The target was an EfeO-type cupredoxin-like domain-containing protein from a Thermoleophilaceae bacterium.

Target sequence: MRAASVLLFAGASILSAGCSDAPDDRPARSVTVPPSKAVEIRAEEYRFDPGRVVVKEAGAGARLRIVMRNRGKLAHNLNVRKEDRDLASIRSFPPGQERAVSASLTPGDYELVCTVADHEDLGMVGKLEVR

Starting nanobody, numbered sequentially: QVQLQESGGGLVQPGGSLRLSCIASGRYVRSYFYGWFRQVPGKERTFVSGISRTGGKTYYVNSVKGRFTISRDRAKNTVYLQMNSLKPEDTAVYYCAAWGYWDGEIYWGQGTQVTVSS

The two are predicted to dock like this:
């Protein structure tokens, strides 16, 4: 049973008319980039694409540029989070627009989280691994 | 990698209650959805209940609605299933599961037996 199938199965128990509440069953995409390359993220309801970014060869740490494009129908934000602490943020912005933020990150496991409304509970969370 | 350890199973009379616990450890444990599945010998695991990353959304299969309550304590990385008004049909091995859309994997515990004697 795949993770996307579990979300769809659980969603079928909810009395909801909206397709916006349905989990996206597309496989998550993973990319690996060097620290000198911008991390490019697309946002839509309710996912980041790629869902996993690995920044390799960061040494003791790197200053990363993160660029987010909103390809959805709703406003989205981006929070770079570790241990429930936000280290860098892009404030919410409308569909069709693009924003960027820079963050100095040491090696470790980070989340990418959209905190607009209930989006994170609909699965709008990604991984950022700095190595 | 998420490791899951269930506890709280046992033998109970019809109409009784049990509380299952699942302790999660590993990478990204606070990010995942968690849930409970159950399995009767010779059959596939079936979904019972799920809880979203913050606990803001909960899900139940119709046969347990009103009787079972899922909750989580993010600080303790623990998920609970309060099972009330138990029926013989609830007899199964209960598995804790963790999943997130971003890695496509479901992580499973070892299971805990729940037996409701008629």
């Amino acid at each position: 049973m795949r993770a996307a199938s579990v979300l769809l199965f659980a969603g079928a128990s909810i009395l909801s008319a909206g397709c916006s509440d349905a989990p996206d069953d597309r496989p998550a995409r993973s990319v690996t980039v060097p620290p000198s390359k911008a991390v490019e993220i697309r946002a839509e309801e309710y996912r980041f694409d790629p869902g996993r970014v690995v920044v390799k060869e960061a040494g003791a740490g790197a200053r990363l540029r993160i660029v987010m494009r909103n390809r959805g129908k709703l406003a989205h934000n981006l929070n770079v989070r570790k241990e429930d602490r936000d280290l860098a943020s892009i404030r919410s912005f409308p569909p069709g627009q693009e924003r960027a933020v820079s963050a100095s990150l040491t090696p470790g496991d980070y989340e990418l989280v959209c905190t607009v409304a209930d989006h994170e509970d609909l699965g709008m969370v990604g991984k950022l691994e700095v190595r | 990698q998420v490791q899951l350890q269930e506890s709280g199973g046992g033998l109970v009379q019809p109409g009784g209650s049990l509380r299952l616990s699942c302790i999660a450890s590993g990478r990204y444990v606070r990010s995942y959805f968690y849930g409970w599945f159950r399995q009767v010998p010779g059959k596939e695991r079936t979904f019972v209940s799920g809880i979203s990353r913050t606990g803001g959304k909960t899900y139940y299969v119709n046969s347990v609605k009103g009787r079972f309550t899922i909750s989580r304590d993010r600080a303790k990385n623990t998920v609970y299933l309060q099972m009330n008004s138990l029926k013989p049909e609830d007899t199964a091995v209960y598995y804790c599961a963790a999943w997130g859309y971003w890695d496509g994997e479901i992580y499973w515990g070892q299971g805990t037996q729940v037996t409701v004697s008629s």

Nothing was measured experimentally; all structures and binding effects are computational predictions.

Trial 1 made Y59F in CDR2, and computed binding was essentially unchanged. Without its hydroxyl, the ring lay against the target's Ala10 and Gly11 instead of Ile14, apparently an even exchange. The starting sequence remained the working design.

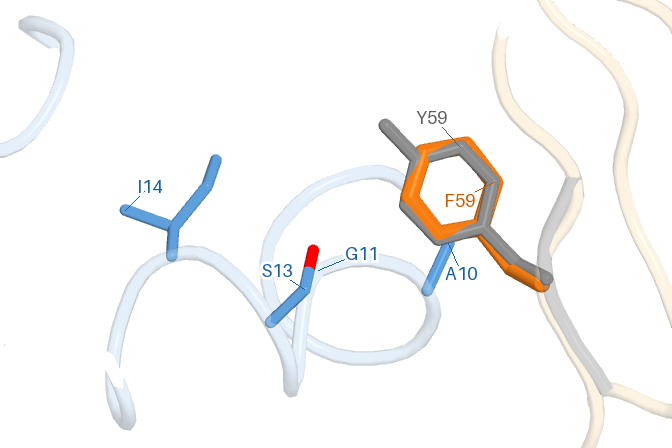
Y59F near target Ala10, Gly11 and Ile14, with the old side chain gray, the new one orange and target residues blue. These views use one predicted model apiece and draw its polar contacts as dashes; a bond that most other predictions lack is treated as absent in the text.

Trial 2 combined R27K, S52E and Y59T, which were predicted to impair binding severely and were dropped. No reliable complex emerged. In CDR1, Arg27 had formed salt bridges with the target's Asp109 and Glu129, while Ser52 in CDR2 had hydrogen-bonded to target Asp121. Glutamate beside that aspartate could be repulsive, though no edit was isolated.

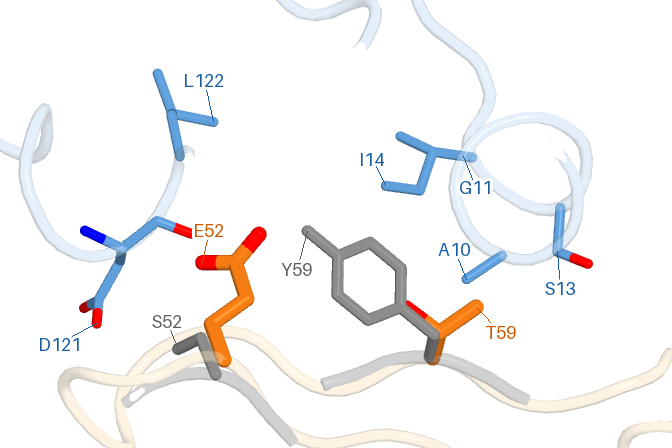
Y59T and S52E laid onto the earlier pose, near target Ile14, Asp121 and Leu122.

Trial 3 introduced G100D in CDR3, and computed binding went up. Glycine had only grazed the target's Ala3, whereas aspartate formed a salt bridge with target Lys127. The new charge pair probably outweighed the loss of binder Trp102's contacts with target Val125 and Lys127. This became the working design.

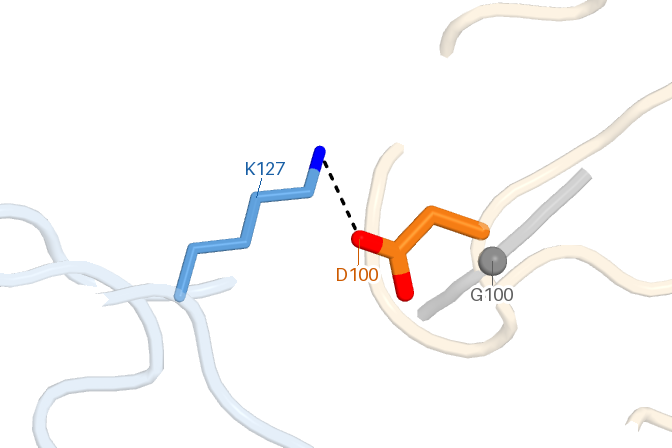
G100D with target Lys127.

Trial 4 paired R27T with S31P in CDR1; computed binding fell sharply, and neither was kept. The complex could not be modelled reliably. Threonine cannot replace Arg27's salt bridges, while proline lacks the hydroxyl with which Ser31 could bond to target Glu111 and also constrains the backbone. Either edit could have been responsible.

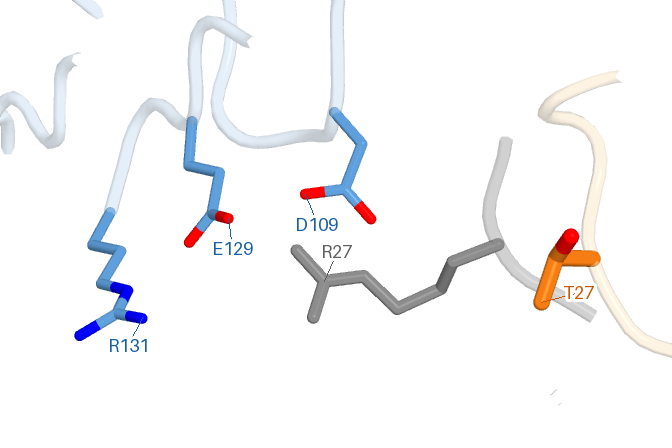
R27T near target Asp109, Glu129 and Arg131.

Trial 5 changed CDR1 with Y28F, R30S and S31T, together predicted to improve binding. The pose shifted. Phe28 gave up tyrosine's hydrogen bonds to the target backbone and rested against target Asp109, Lys127 and Glu129. The binder's position 30 traded a salt bridge with target Asp84 for a hydrogen bond to Glu111, and Thr31 nestled against target Glu111 and Val125. Small polar residues may fit this strand surface well, but the credit was shared. All three joined the working design.

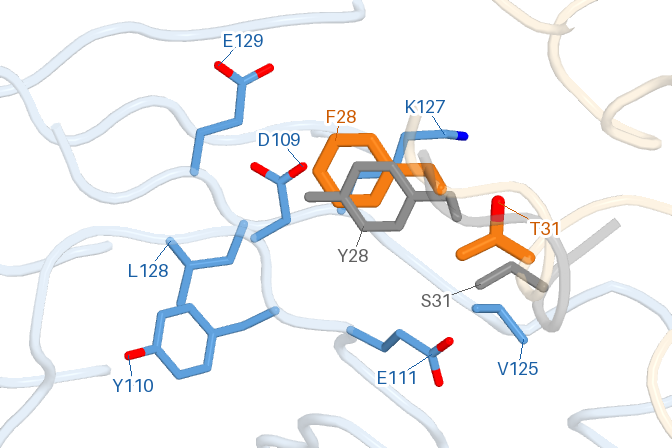
Y28F and S31T with target Asp109, Glu111, Val125, Lys127 and Glu129.

Trial 6 tried Y59D, which left computed binding about level and was not kept. Tyrosine had by now only brushed the target's Ala10, and aspartate, in a shifted pose, only brushed target Phe9. There seemed to be little contact to lose.

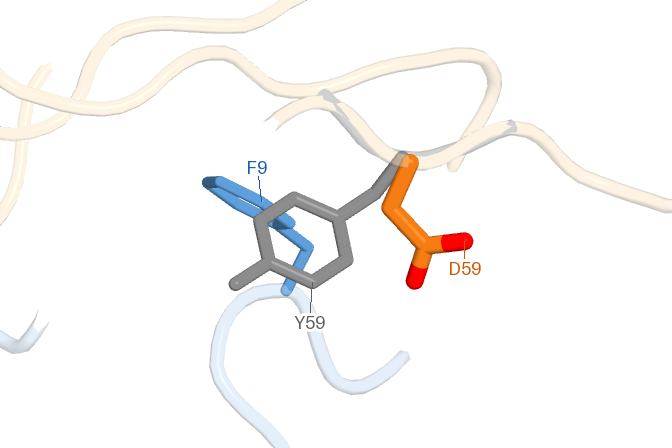
Y59D near target Phe9, with the old binder laid onto the new pose.

Trial 7 brought Y59Q and W102I together, and computed binding rose. As the pose moved, Gln59 settled against the target's Leu8 and Phe9. In CDR3, Trp102 had contacted target Tyr46 and Arg47; Ile102 instead lay among target Ala28, Gly51, Gly126 and Lys127, with a backbone-to-backbone hydrogen bond to Ala28. A compact hydrophobic side chain plausibly suited these small neighbors, although the edits were not separated. Both entered the working design.

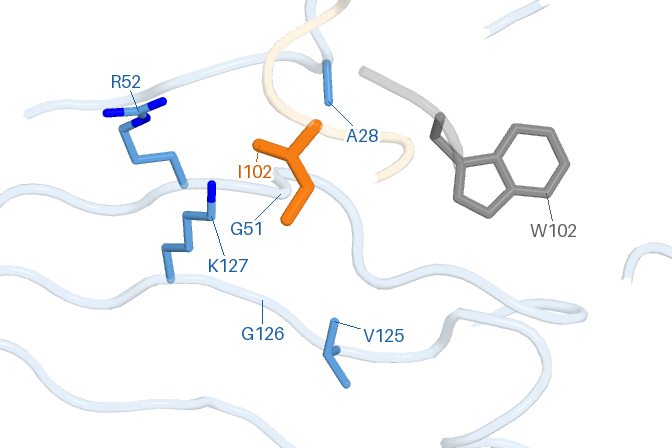
W102I with target Ala28, Gly51, Gly126 and Lys127, the old binder laid onto the new pose.

Trial 8 made Y101F in CDR3, with no appreciable effect on predicted binding. The ring kept its contact with the target's Gly123 but left Leu7 and Arg47, suggesting that neither those contacts nor the hydroxyl mattered much. Tyrosine stayed.

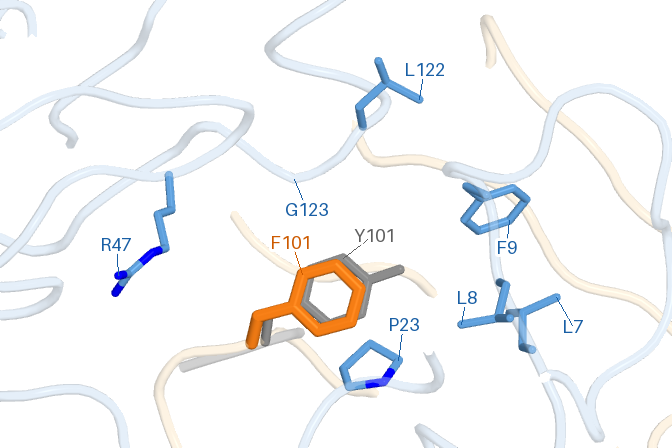
Y101F near target Leu7, Arg47 and Gly123.

Trial 9 combined Y101D and I102W, which were predicted to impair binding and were discarded. Asp101 found no lasting partner. Trp102 spread toward the target's Pro27, Arg29 and Arg47, losing the Ala28 hydrogen bond and the contacts with Gly126 and Lys127. The binder's Tyr32 and Asp103 also lost their polar bonds to target Lys127, a possible source of the decline.

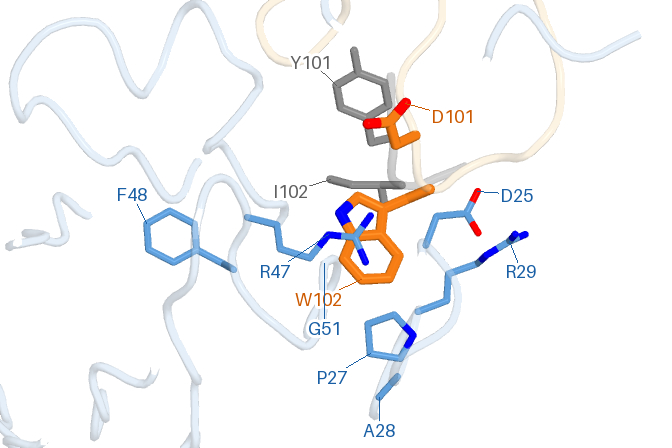
I102W and Y101D near target Pro27, Ala28, Arg29, Arg47 and Gly51.

Trial 10 tested Y32Q in CDR1, and computed binding went down. Tyrosine had hydrogen-bonded to the target's Lys127, which glutamine scarcely reached. The long, rigid ring probably held its hydroxyl where a flexible amide could not substitute. Tyr32 was retained.

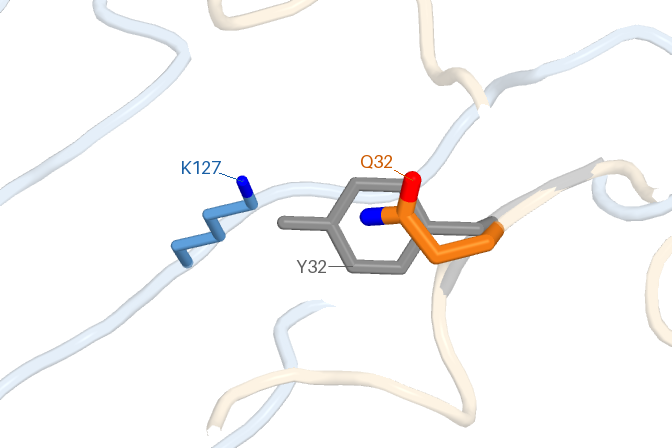
Y32Q with target Lys127.

Trial 11 made I51G, I102V and I106S, and computed binding dropped steeply. In a shifted pose, Val102 kept the backbone bond and most of isoleucine's neighbors. However, Ser106 in CDR3 lost the contacts with target Met1, Arg2 and Ala3, and binder Tyr32 lost its bond to target Lys127. The binder's Ile51 had hardly met the target, so glycine there may instead have loosened CDR2. The causes could not be separated, and nothing was kept.

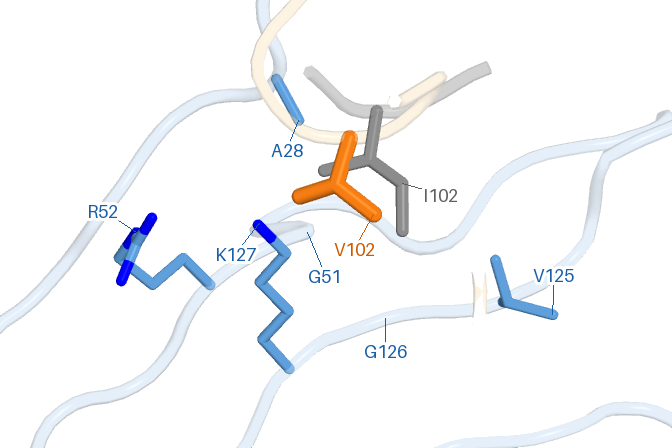
I102V with target Ala28, Gly51, Val125, Gly126 and Lys127.

Trial 12 grouped Y32N, Y101F and D103L, a set predicted to impair binding and not adopted. The pose moved, and Asn32 had no steady target contact. In CDR3, Leu103 could not replace aspartate's salt bridges to the target's Arg52 and Lys127. Since Y101F alone had been neutral, the lost polar bonds were the likelier cause.

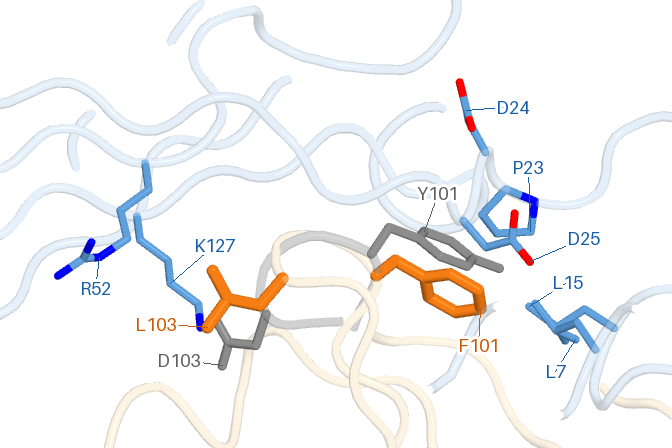
Y101F and D103L near target Leu15, Pro23, Asp25, Arg52 and Lys127.

In trial 13, I102F lowered computed binding. Phenylalanine preserved the backbone bond to the target's Ala28, but lay against target Arg47 and left Gly51, Gly126 and Lys127. The backbone bond alone was apparently not enough, and the ring seemed too bulky for isoleucine's niche. Ile102 stayed.

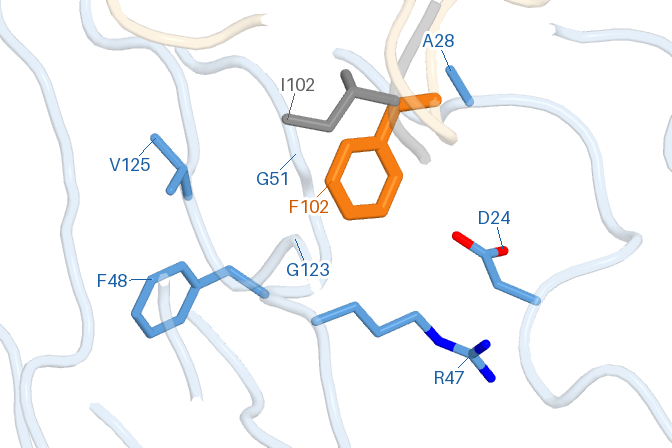
I102F near target Ala28, Arg47 and Gly51.

Trial 14 made Y101I, and computed binding held roughly steady. Isoleucine contacted only the target's Arg47, suggesting that this position did not need an aromatic ring. The working design was unchanged.

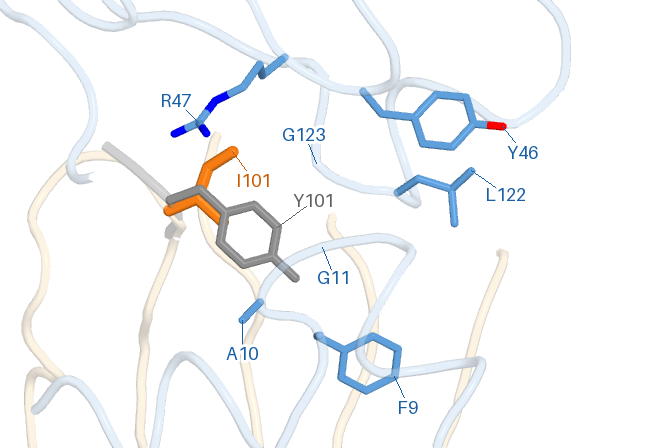
Y101I near target Arg47, Leu122 and Gly123.

Trial 15 combined F28W, R53L and Y101F, with little net change in predicted binding. Trp28 added a contact with the target's Arg52 and a hydrogen bond to the backbone of Tyr110. In CDR2, Leu53 lost arginine's salt bridges with target Glu111 and Glu120, but escaped the like charge of Arg81 and made a backbone hydrogen bond to Asp121. Gains and losses may have cancelled; none was carried forward.

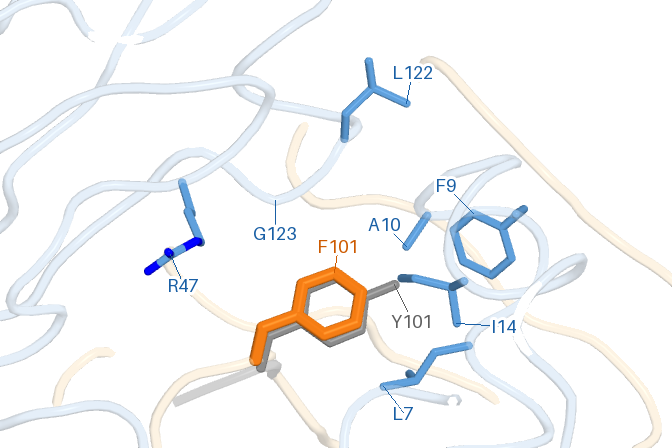
Y101F near target Leu7, Arg47 and Gly123.

Trial 16 tried T58L in CDR2, which left computed binding much as before and was not kept. Both side chains merely skimmed the target's Phe9, so the added hydrophobic bulk probably had little to meet.

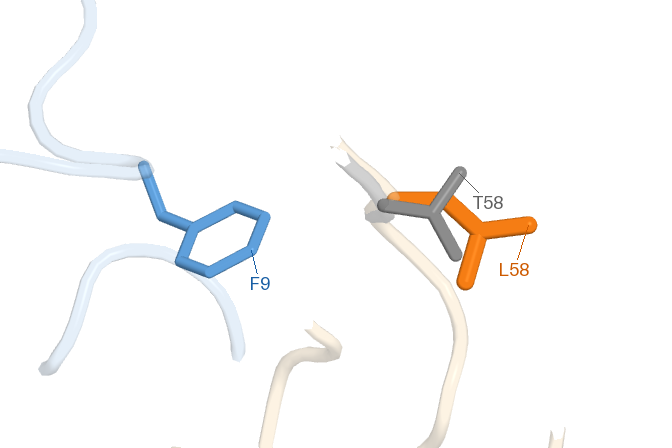
T58L near target Phe9.

Trial 17 paired F28Y with I102S, and computed binding declined. Tyr28 gained a hydrogen bond to the backbone of target Leu128 but left Glu129. Ser102 hydrogen-bonded to target Lys127, yet lost the Ala28 backbone bond and most of isoleucine's close contacts. The new bonds apparently did not compensate, and both edits were dropped.

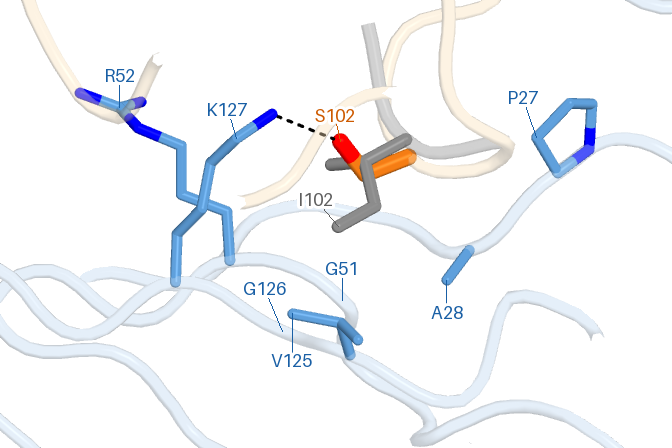
I102S near target Ala28, Gly51, Gly126 and Lys127.

Trial 18 made F28M, Y32G and I102T, which were predicted to impair binding greatly and were not kept. No dependable pose was found. All three replaced binder residues had contacted the target's Lys127, so changing them together may have dismantled that part of the interface.

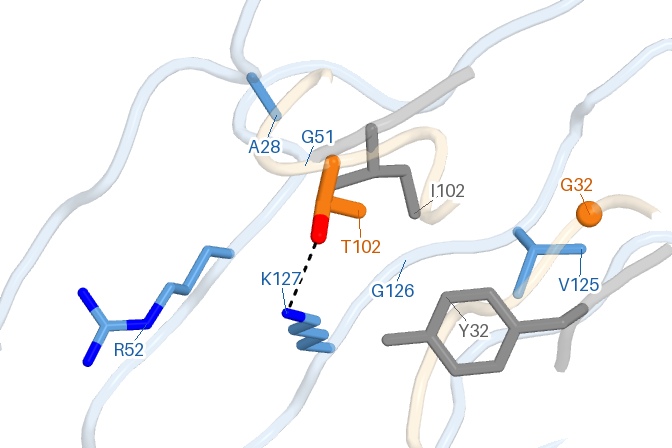
I102T and Y32G near target Ala28, Gly51, Gly126 and Lys127.

The best design overall came from trial 7 and carried Y28F, R30S, S31T, Y59Q, G100D and W102I. It had a confidently modelled interface and was predicted to bind far better than the start.

Final sequence: QVQLQESGGGLVQPGGSLRLSCIASGRFVSTYFYGWFRQVPGKERTFVSGISRTGGKTQYVNSVKGRFTISRDRAKNTVYLQMNSLKPEDTAVYYCAAWDYIDGEIYWGQGTQVTVSS

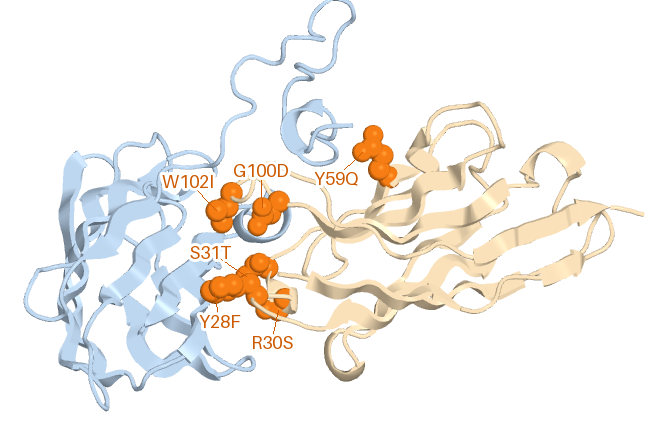
The final complex, target pale blue and binder pale orange, with side chains that differ from the start as orange spheres.

Overall, the predictions favored a binder that surrounded the target's Lys127: an acid at binder position 100, tyrosine's hydrogen bond at 32, and a medium, branched hydrophobic side chain at 102, where isoleucine fared best. Single edits supported each of these. With less direct evidence, they also favored Asp103 against target Arg52 and Lys127, an aromatic ring at binder position 28, small polar residues at 30 and 31 facing target Glu111, and Ile106 against the target's N-terminus. Designs that scored well also kept Arg27 by target Asp109 and Glu129, and Ser52 and Thr54 bonded to target Asp121.

Binder position 58 tolerated leucine, 59 accepted varied side chains, and 101 accepted phenylalanine or isoleucine. The predictions argued against replacing Tyr32 or placing a bulky ring at 102. Judging only from combined edits, they also disfavored serine or threonine at 102, proline at 31, glycine at 51 and an acid facing target Asp121.